# Side-chain changes in a minibinder for the ATP synthase epsilon chain

The starting design is a 70-residue minibinder that lays two helices across strands and loops of its target, the ATP synthase epsilon chain of Wigglesworthia glossinidia brevipalpis. All structures and binding effects described here are computed predictions, not measurements.

Target sequence: MNNKFYQLTVISAENFIFSNLVKKSNITGSEGNLGILPGHAPLITKIKPGLIHIISSKNIEEYIYLSGGILEINSNVVTVLADTAIRGKEIDEKKAIESKKNAEELILKSKERHEYIRAVIELSKAIAKLRVCKLSNK

Starting design: SEKERLEKEVEELHEIIPFIKKMSADYMKNHDGDEPTKKILEGLLRRLEEYFERDFKKWMKLGGNPKVLQ

Predicted starting complex, target first:
Amino acid sequence: MNNKFYQLTVISAENFIFSNLVKKSNITGSEGNLGILPGHAPLITKIKPGLIHIISSKNIEEYIYLSGGILEINSNVVTVLADTAIRGKEIDEKKAIESKKNAEELILKSKERHEYIRAVIELSKAIAKLRVCKLSNK
Amino acid sequence: SEKERLEKEVEELHEIIPFIKKMSADYMKNHDGDEPTKKILEGLLRRLEEYFERDFKKWMKLGGNPKVLQ
Repeated sequence: MNNKFYQLTVISAENFIFSNLVKKSNITGSEGNLGILPGHAPLITKIKPGLIHIISSKNIEEYIYLSGGILEINSNVVTVLADTAIRGKEIDEKKAIESKKNAEELILKSKERHEYIRAVIELSKAIAKLRVCKLSNK
Repeated sequence: SEKERLEKEVEELHEIIPFIKKMSADYMKNHDGDEPTKKILEGLLRRLEEYFERDFKKWMKLGGNPKVLQ
């Protein structure tokens, strides 16, 4: 099958999020981008808080927030398992803004390294949620 | 080196596999009867365990120290 598509599935611990043929997807996180096209070499890797940008076989674009998780590419099947995954149009923007403020405050107040690191991770998650929300509402 | 590459992959798979088991269990707890998704999760876990076993065997033949998995 010489297709310009591959099967992409996104599942979280709580919900089945997405499954369809896609032209491409791009996983974006704090430390870089991973573009996934048909024929991509096999890959298994951890992913950090961020998003996946999906262009379906019918050219429909979607953005999904990912809290972090695992990506597997195996032949023409791509699977994303995330602890939390939220479609961009389902993100509660007000909660994400509040989470960002709370994380920023904890960063300023943290007195121990582990508290600081946790706050930075929560900030990264909140920023990713806000980014996905913005991209999805355009 | 091959030994160092395998060690890194073995360490990553050792960490990833329990994470996937937990996520799969959490998903199925609230989605009993979703056989298509169950098959996807079981297939992924099976492949990860196969990758781990193959890499672990090669790594041990090259003198890998399993204490690094602690």

On binder helix 1, I16, F19, I20 and M23 cover a largely nonpolar patch around target I70 and L81, while E15 forms a salt bridge with target K46. Binder Y27 lies against target I11 and the A13 to F16 loop, and H31, in the following binder loop, hydrogen-bonds to the backbone of target E14. Helix 2 sets T37 against target F16, L41 and L44 against target L81, R47 against target E72, and L48 and Y51 against target I44.

Each mutant is made from the running best, initially this design, and compared with it. All changes are in the binder.

1. What does E15Y, in helix 1, do? Prediction: The mutant ranks about the same and is not kept. Tyrosine gives up the salt bridge to target K46 and finds no lasting partner. Binder F19 leaves target G69 and I70, while binder L48 reaches that isoleucine, which may offset the losses.

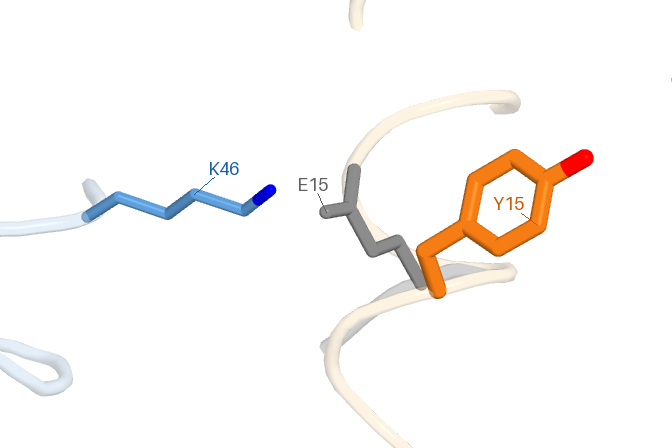
E15Y near target K46, with the old side chain gray, the new one orange and target residues blue. In every panel, a dashed line is a polar contact in that particular model; the discussion ignores those that don't recur across predictions.

2. How do E15T and Y27N, both in helix 1, fare together? Prediction: Far worse, with no reliable bound arrangement. Threonine lacks the charge that paired with target K46, and asparagine lacks the broad ring that lay along the target loop. Either loss could contribute.

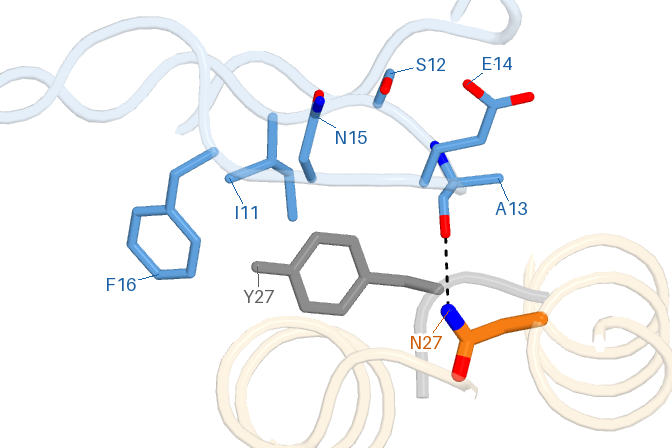
Y27N beside target residues I11 through F16.

3. What if helix 1 takes I20W and Y27D? Prediction: The pair is expected to hurt badly. The binder cannot be placed with confidence, so its new contacts are unknown. Tryptophan may crowd target I70 and L81, while aspartate would replace an aromatic surface with negative charge near target E14.

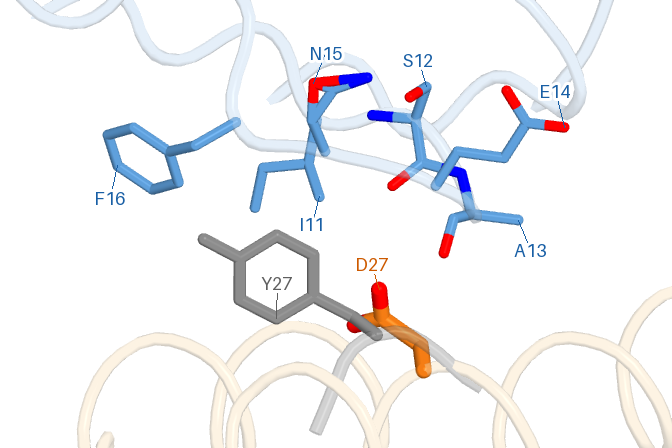
Y27D and the target segment from I11 to F16.

4. What follows from I16E in helix 1? Prediction: The modelled interaction gets slightly weaker. Glutamate still lies against target K46 and I70 and now forms a salt bridge with the lysine. However, binder E15 loses its own bridge, and binder F19 leaves target G69 and I70. One ion pair seems merely to replace another, at some cost in packing.

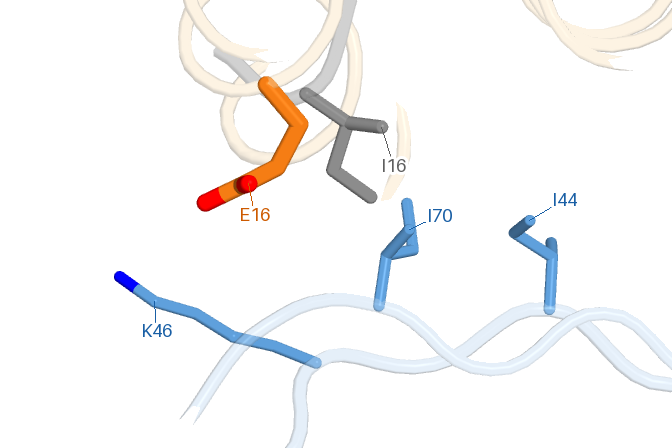
I16E with target I44, K46 and I70.

5. How does the charge reversal D26K, late in helix 1, turn out? Prediction: It is expected to help, and the mutant becomes the running best. Aspartate only grazed target A13, whereas lysine rests against it and forms a salt bridge with target E14. A long, positively tipped side chain plausibly suits an alanine next to an acid.

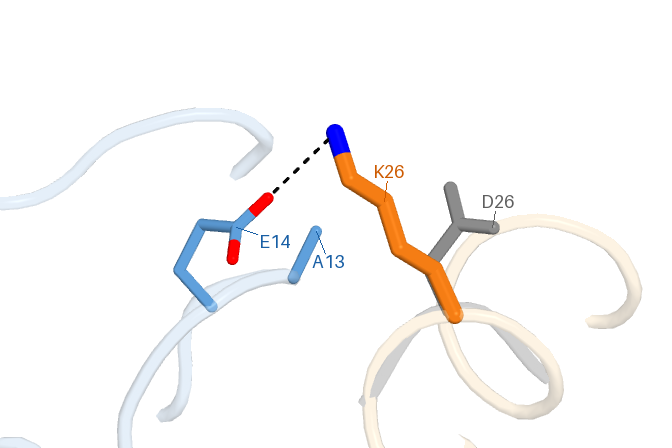
D26K beside target A13 and E14.

6. With K26 in place, what is the effect of Y27V in helix 1? Prediction: The mutant ranks worse. Tyrosine spanned target I11 and A13 through F16, with a backbone-to-backbone hydrogen bond to A13. Valine just brushes target S12 and A13, and contacts shift along the helix. Being nonpolar is apparently not enough here without the reach of the ring.

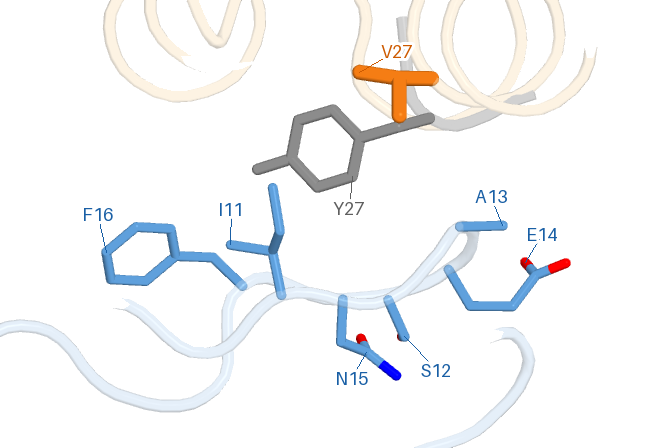
Y27V facing target residues I11 through F16.

7. What comes of combining M23Y in helix 1 with L44K in helix 2? Prediction: A much worse ranking, and no dependable model of the complex. Methionine fitted among target A13, L81, A82 and D83, where a rigid ring may be too bulky. Lysine could in principle pair with target E72, which leucine touched, but no contacts are available to test either idea.

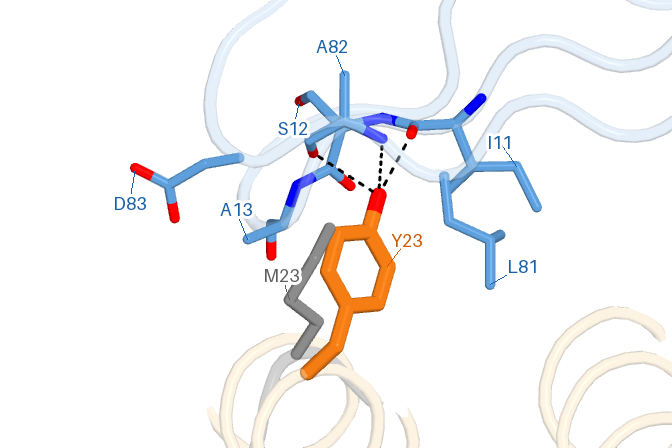
M23Y among target I11 to A13 and L81 to D83.

8. What does E15Y do in a helix 1 that now carries K26? Prediction: Here the predicted affinity is lower. Tyrosine again drops the bridge to target K46, and binder E12 also loses a hydrogen bond to that residue's backbone. Losing both links may explain the difference from mutant 1, a reminder that a change's effect can depend on its background.

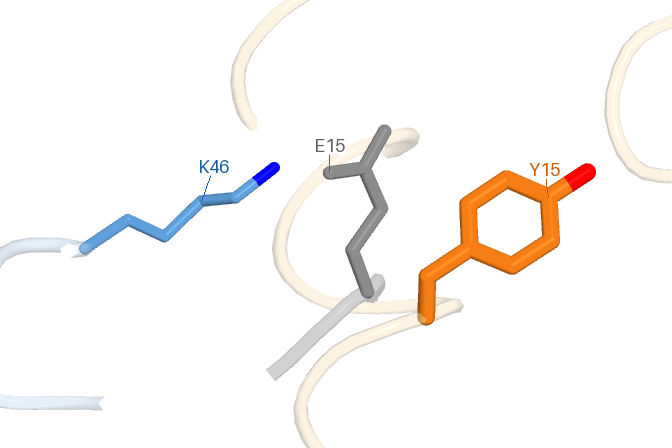
E15Y shown with target K46.

9. How does H31L, in the loop between the helices, fare? Prediction: The modelled interaction gets far weaker. Leucine touches target E14 and N15 but cannot reproduce histidine's hydrogen bond to the E14 backbone. Binder Y27 also loses its backbone bond to target A13 and its contact with target F16, suggesting that histidine holds this end of the interface in register.

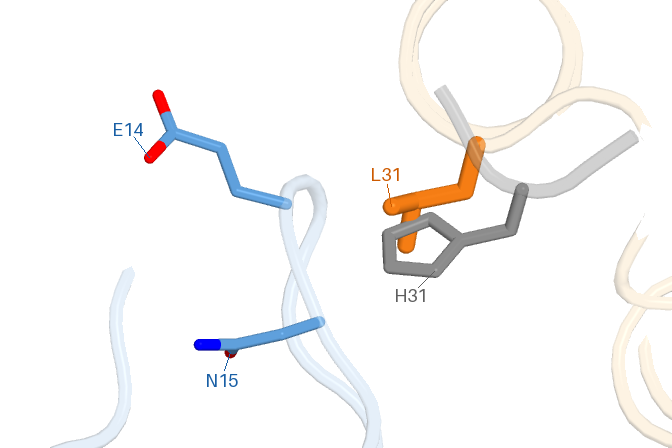
H31L next to target E14 and N15.

10. And G33D, in the same binder loop? Prediction: Expected binding is essentially unchanged, so the running best stands. Neither glycine nor aspartate makes a persistent target contact, which probably explains the tolerance. Binder I16 picks up target T45 without evident benefit.

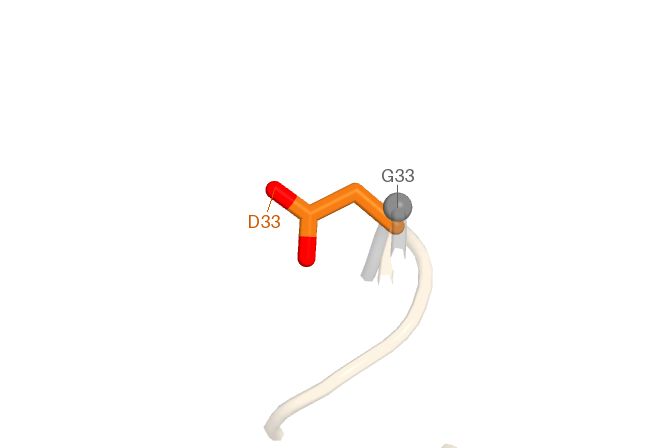
G33D, with no target residue close enough to draw.

11. What happens with I20F and Y27R in helix 1? Prediction: Together they are predicted to diminish binding sharply. Phenylalanine retains target I70 and L81. Arginine keeps target I11 and A13 and hydrogen-bonds to the backbone of target S12 and N15, but loses tyrosine's packing along E14 to F16 and the backbone bond to A13. That loss is a likely cause, though the changes are not separated.

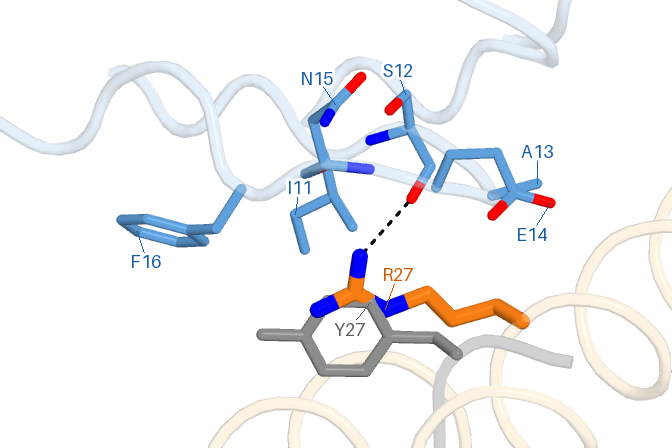
Y27R alongside target residues I11 through F16.

12. What is the result of F19K in helix 1? Prediction: The change is expected to hurt. Phenylalanine covered target G69 and I70, while lysine settles on nothing, and binder I16 loses target I70 as well. Glycine leaves the target backbone exposed, a surface that probably suits a flat ring better than a flexible, charged chain.

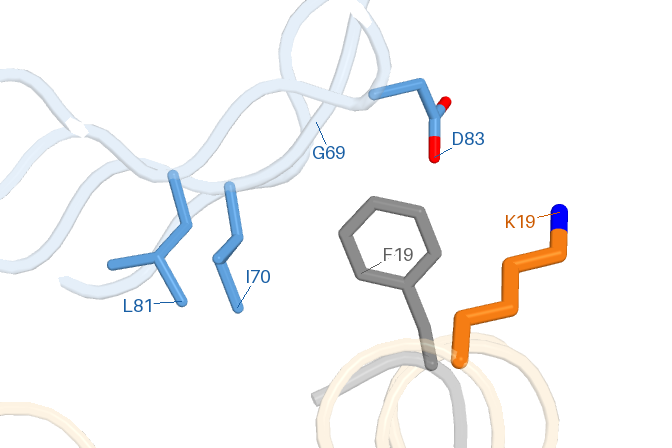
F19K near target G69, I70, L81 and D83.

13. How does M23V, in helix 1, compare? Prediction: It ranks better and is carried forward with K26. Valine keeps target A13 and L81 but gives up A82 and D83. Binder F19 now extends to target L81 and A82, and binder L44 reaches target I70. The shorter side chain seems to let its neighbours settle onto the strands.

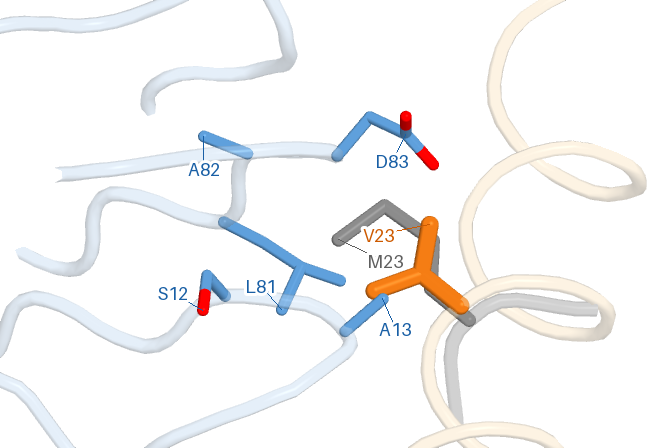
M23V with target S12, A13 and L81 to D83.

14. What do K26D in helix 1 and T37S in helix 2 do together? Prediction: Modelled affinity is lower. Aspartate still touches target A13 but sits near the like charge of target D83. Serine, lacking threonine's methyl group, scarcely reaches target F16. The result agrees with mutant 5, although either change may contribute.

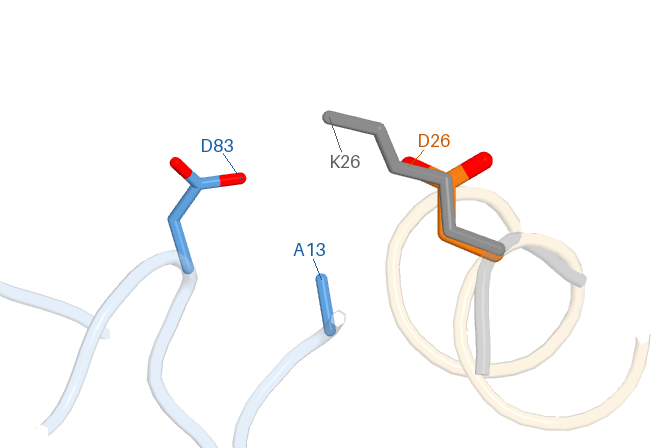
K26D near target A13 and D83.

15. What about R47H in helix 2? Prediction: The modelled interaction weakens. Histidine touches target E72 and hydrogen-bonds to it, but arginine's salt bridge is gone. A shorter, mostly neutral side chain is probably a poorer partner for this acid. Farther away, binder H31 loses its bond to the backbone of target E14.

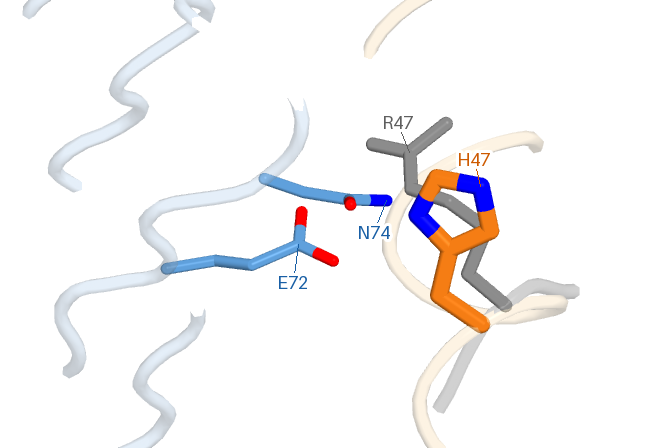
R47H beside target E72 and N74.

16. Where does T37I, in helix 2, rank? Prediction: About level with the running best, and it is not retained. Isoleucine preserves the contact with target F16 and adds target I11. The contacts do not explain why the extra nonpolar packing brings no gain.

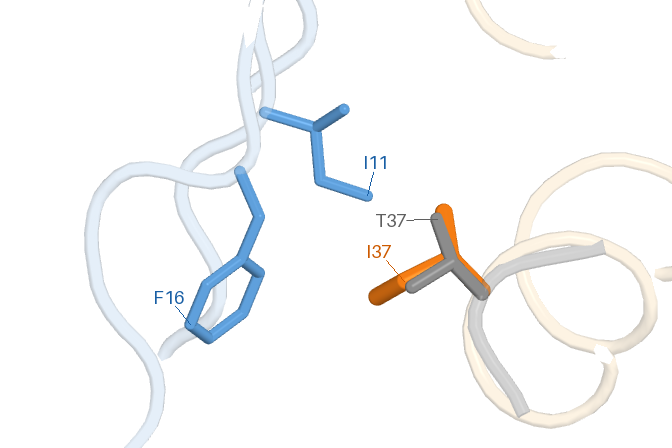
T37I with target I11 and F16.

17. How does the design respond to F19N in helix 1 and I40K in helix 2? Prediction: Computed affinity is far lower. Phenylalanine covered target G69, I70, L81 and A82, whereas asparagine only skims target D83. Lysine meets target T9 where isoleucine grazed target I11. Given mutant 12, the missing ring is the likelier cause, but lysine's share is unknown.

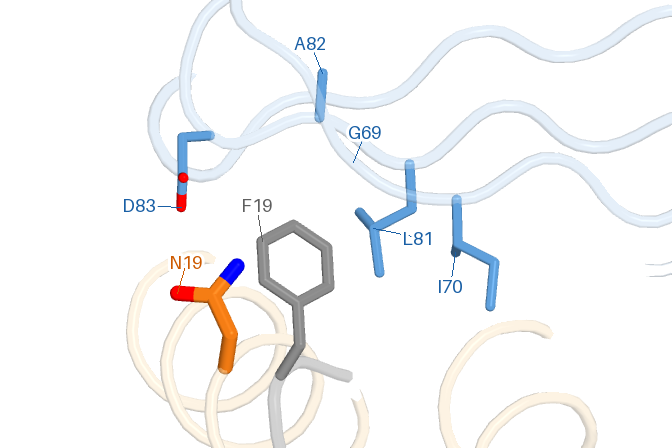
F19N facing target G69, I70 and L81 to D83.

18. What follows from V23A in helix 1 with Y51R in helix 2? Prediction: The ranking hardly moves, and neither change is kept. Alanine still meets target A13 and L81, and arginine takes over tyrosine's contact with target I44, presumably through its hydrocarbon stem. Both positions appear to tolerate these changes, unless opposing effects cancel.

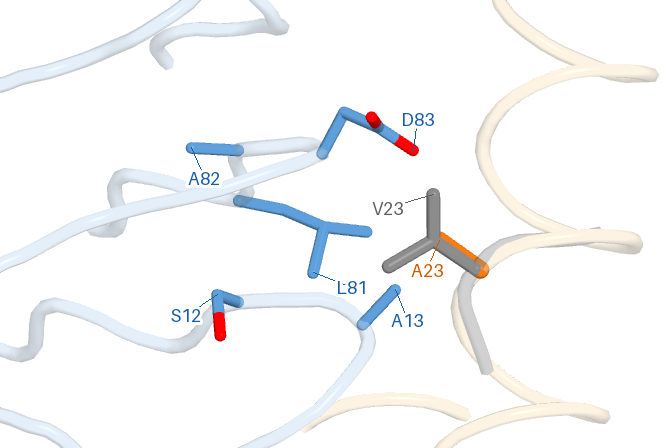
V23A among target S12, A13 and L81 to D83.

19. What is the effect of L48T in helix 2 with P66K in the binder's C-terminal loop? Prediction: The pair is predicted to boost binding, and both changes are kept. Threonine touches target I44 as leucine did, and binder I16 now reaches it too. Neither proline nor lysine at binder position 66 holds a target contact. The smaller threonine may make room for helix 1, but neither change can be credited alone.

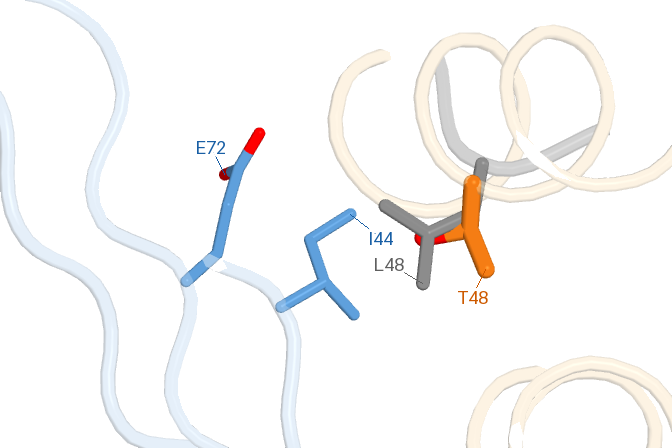
L48T near target I44 and E72.

The best design overall carries M23V, D26K, L48T and P66K. It ranks far better than the start, and its interface is predicted with confidence.

Final design: SEKERLEKEVEELHEIIPFIKKVSAKYMKNHDGDEPTKKILEGLLRRTEEYFERDFKKWMKLGGNKKVLQ

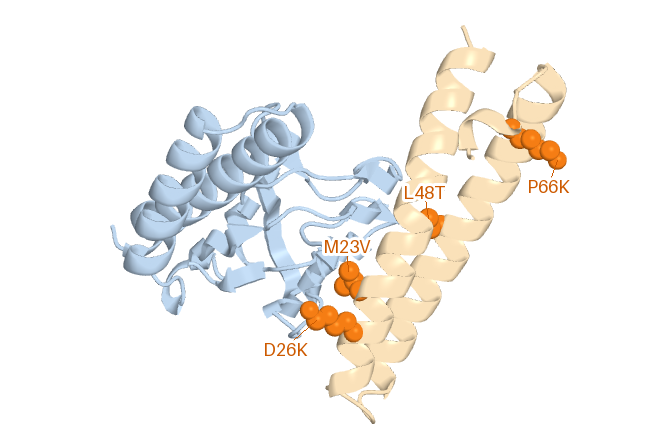
The final complex, with the target pale blue, the binder pale orange and the side chains changed by M23V, D26K, L48T and P66K as orange spheres.

What does this target want from a binder? The predictions favor nonpolar cover over target I70 and L81, supplied by binder I16, F19, I20, V23, L41 and L44. Within that group, they prefer an aromatic ring at 19 and a compact side chain at 23. Along target I11 to F16, they favor binder Y27 for its broad surface and binder H31 for its hydrogen bond to the backbone.

Around this core, the favored charges complement the target's: binder K26 near target E14, binder R47 at target E72 and, depending on background, binder E15 at target K46. Binder positions 33, 37 and 51 show some latitude, and T48 is favored when accompanied by K66.

The predictions argue against replacing binder Y27 or H31, putting charged or polar residues at binder positions 16 or 19, and placing an acid at 26. Bulky rings at binder positions 20 and 23 also look risky, though they appear only alongside other changes.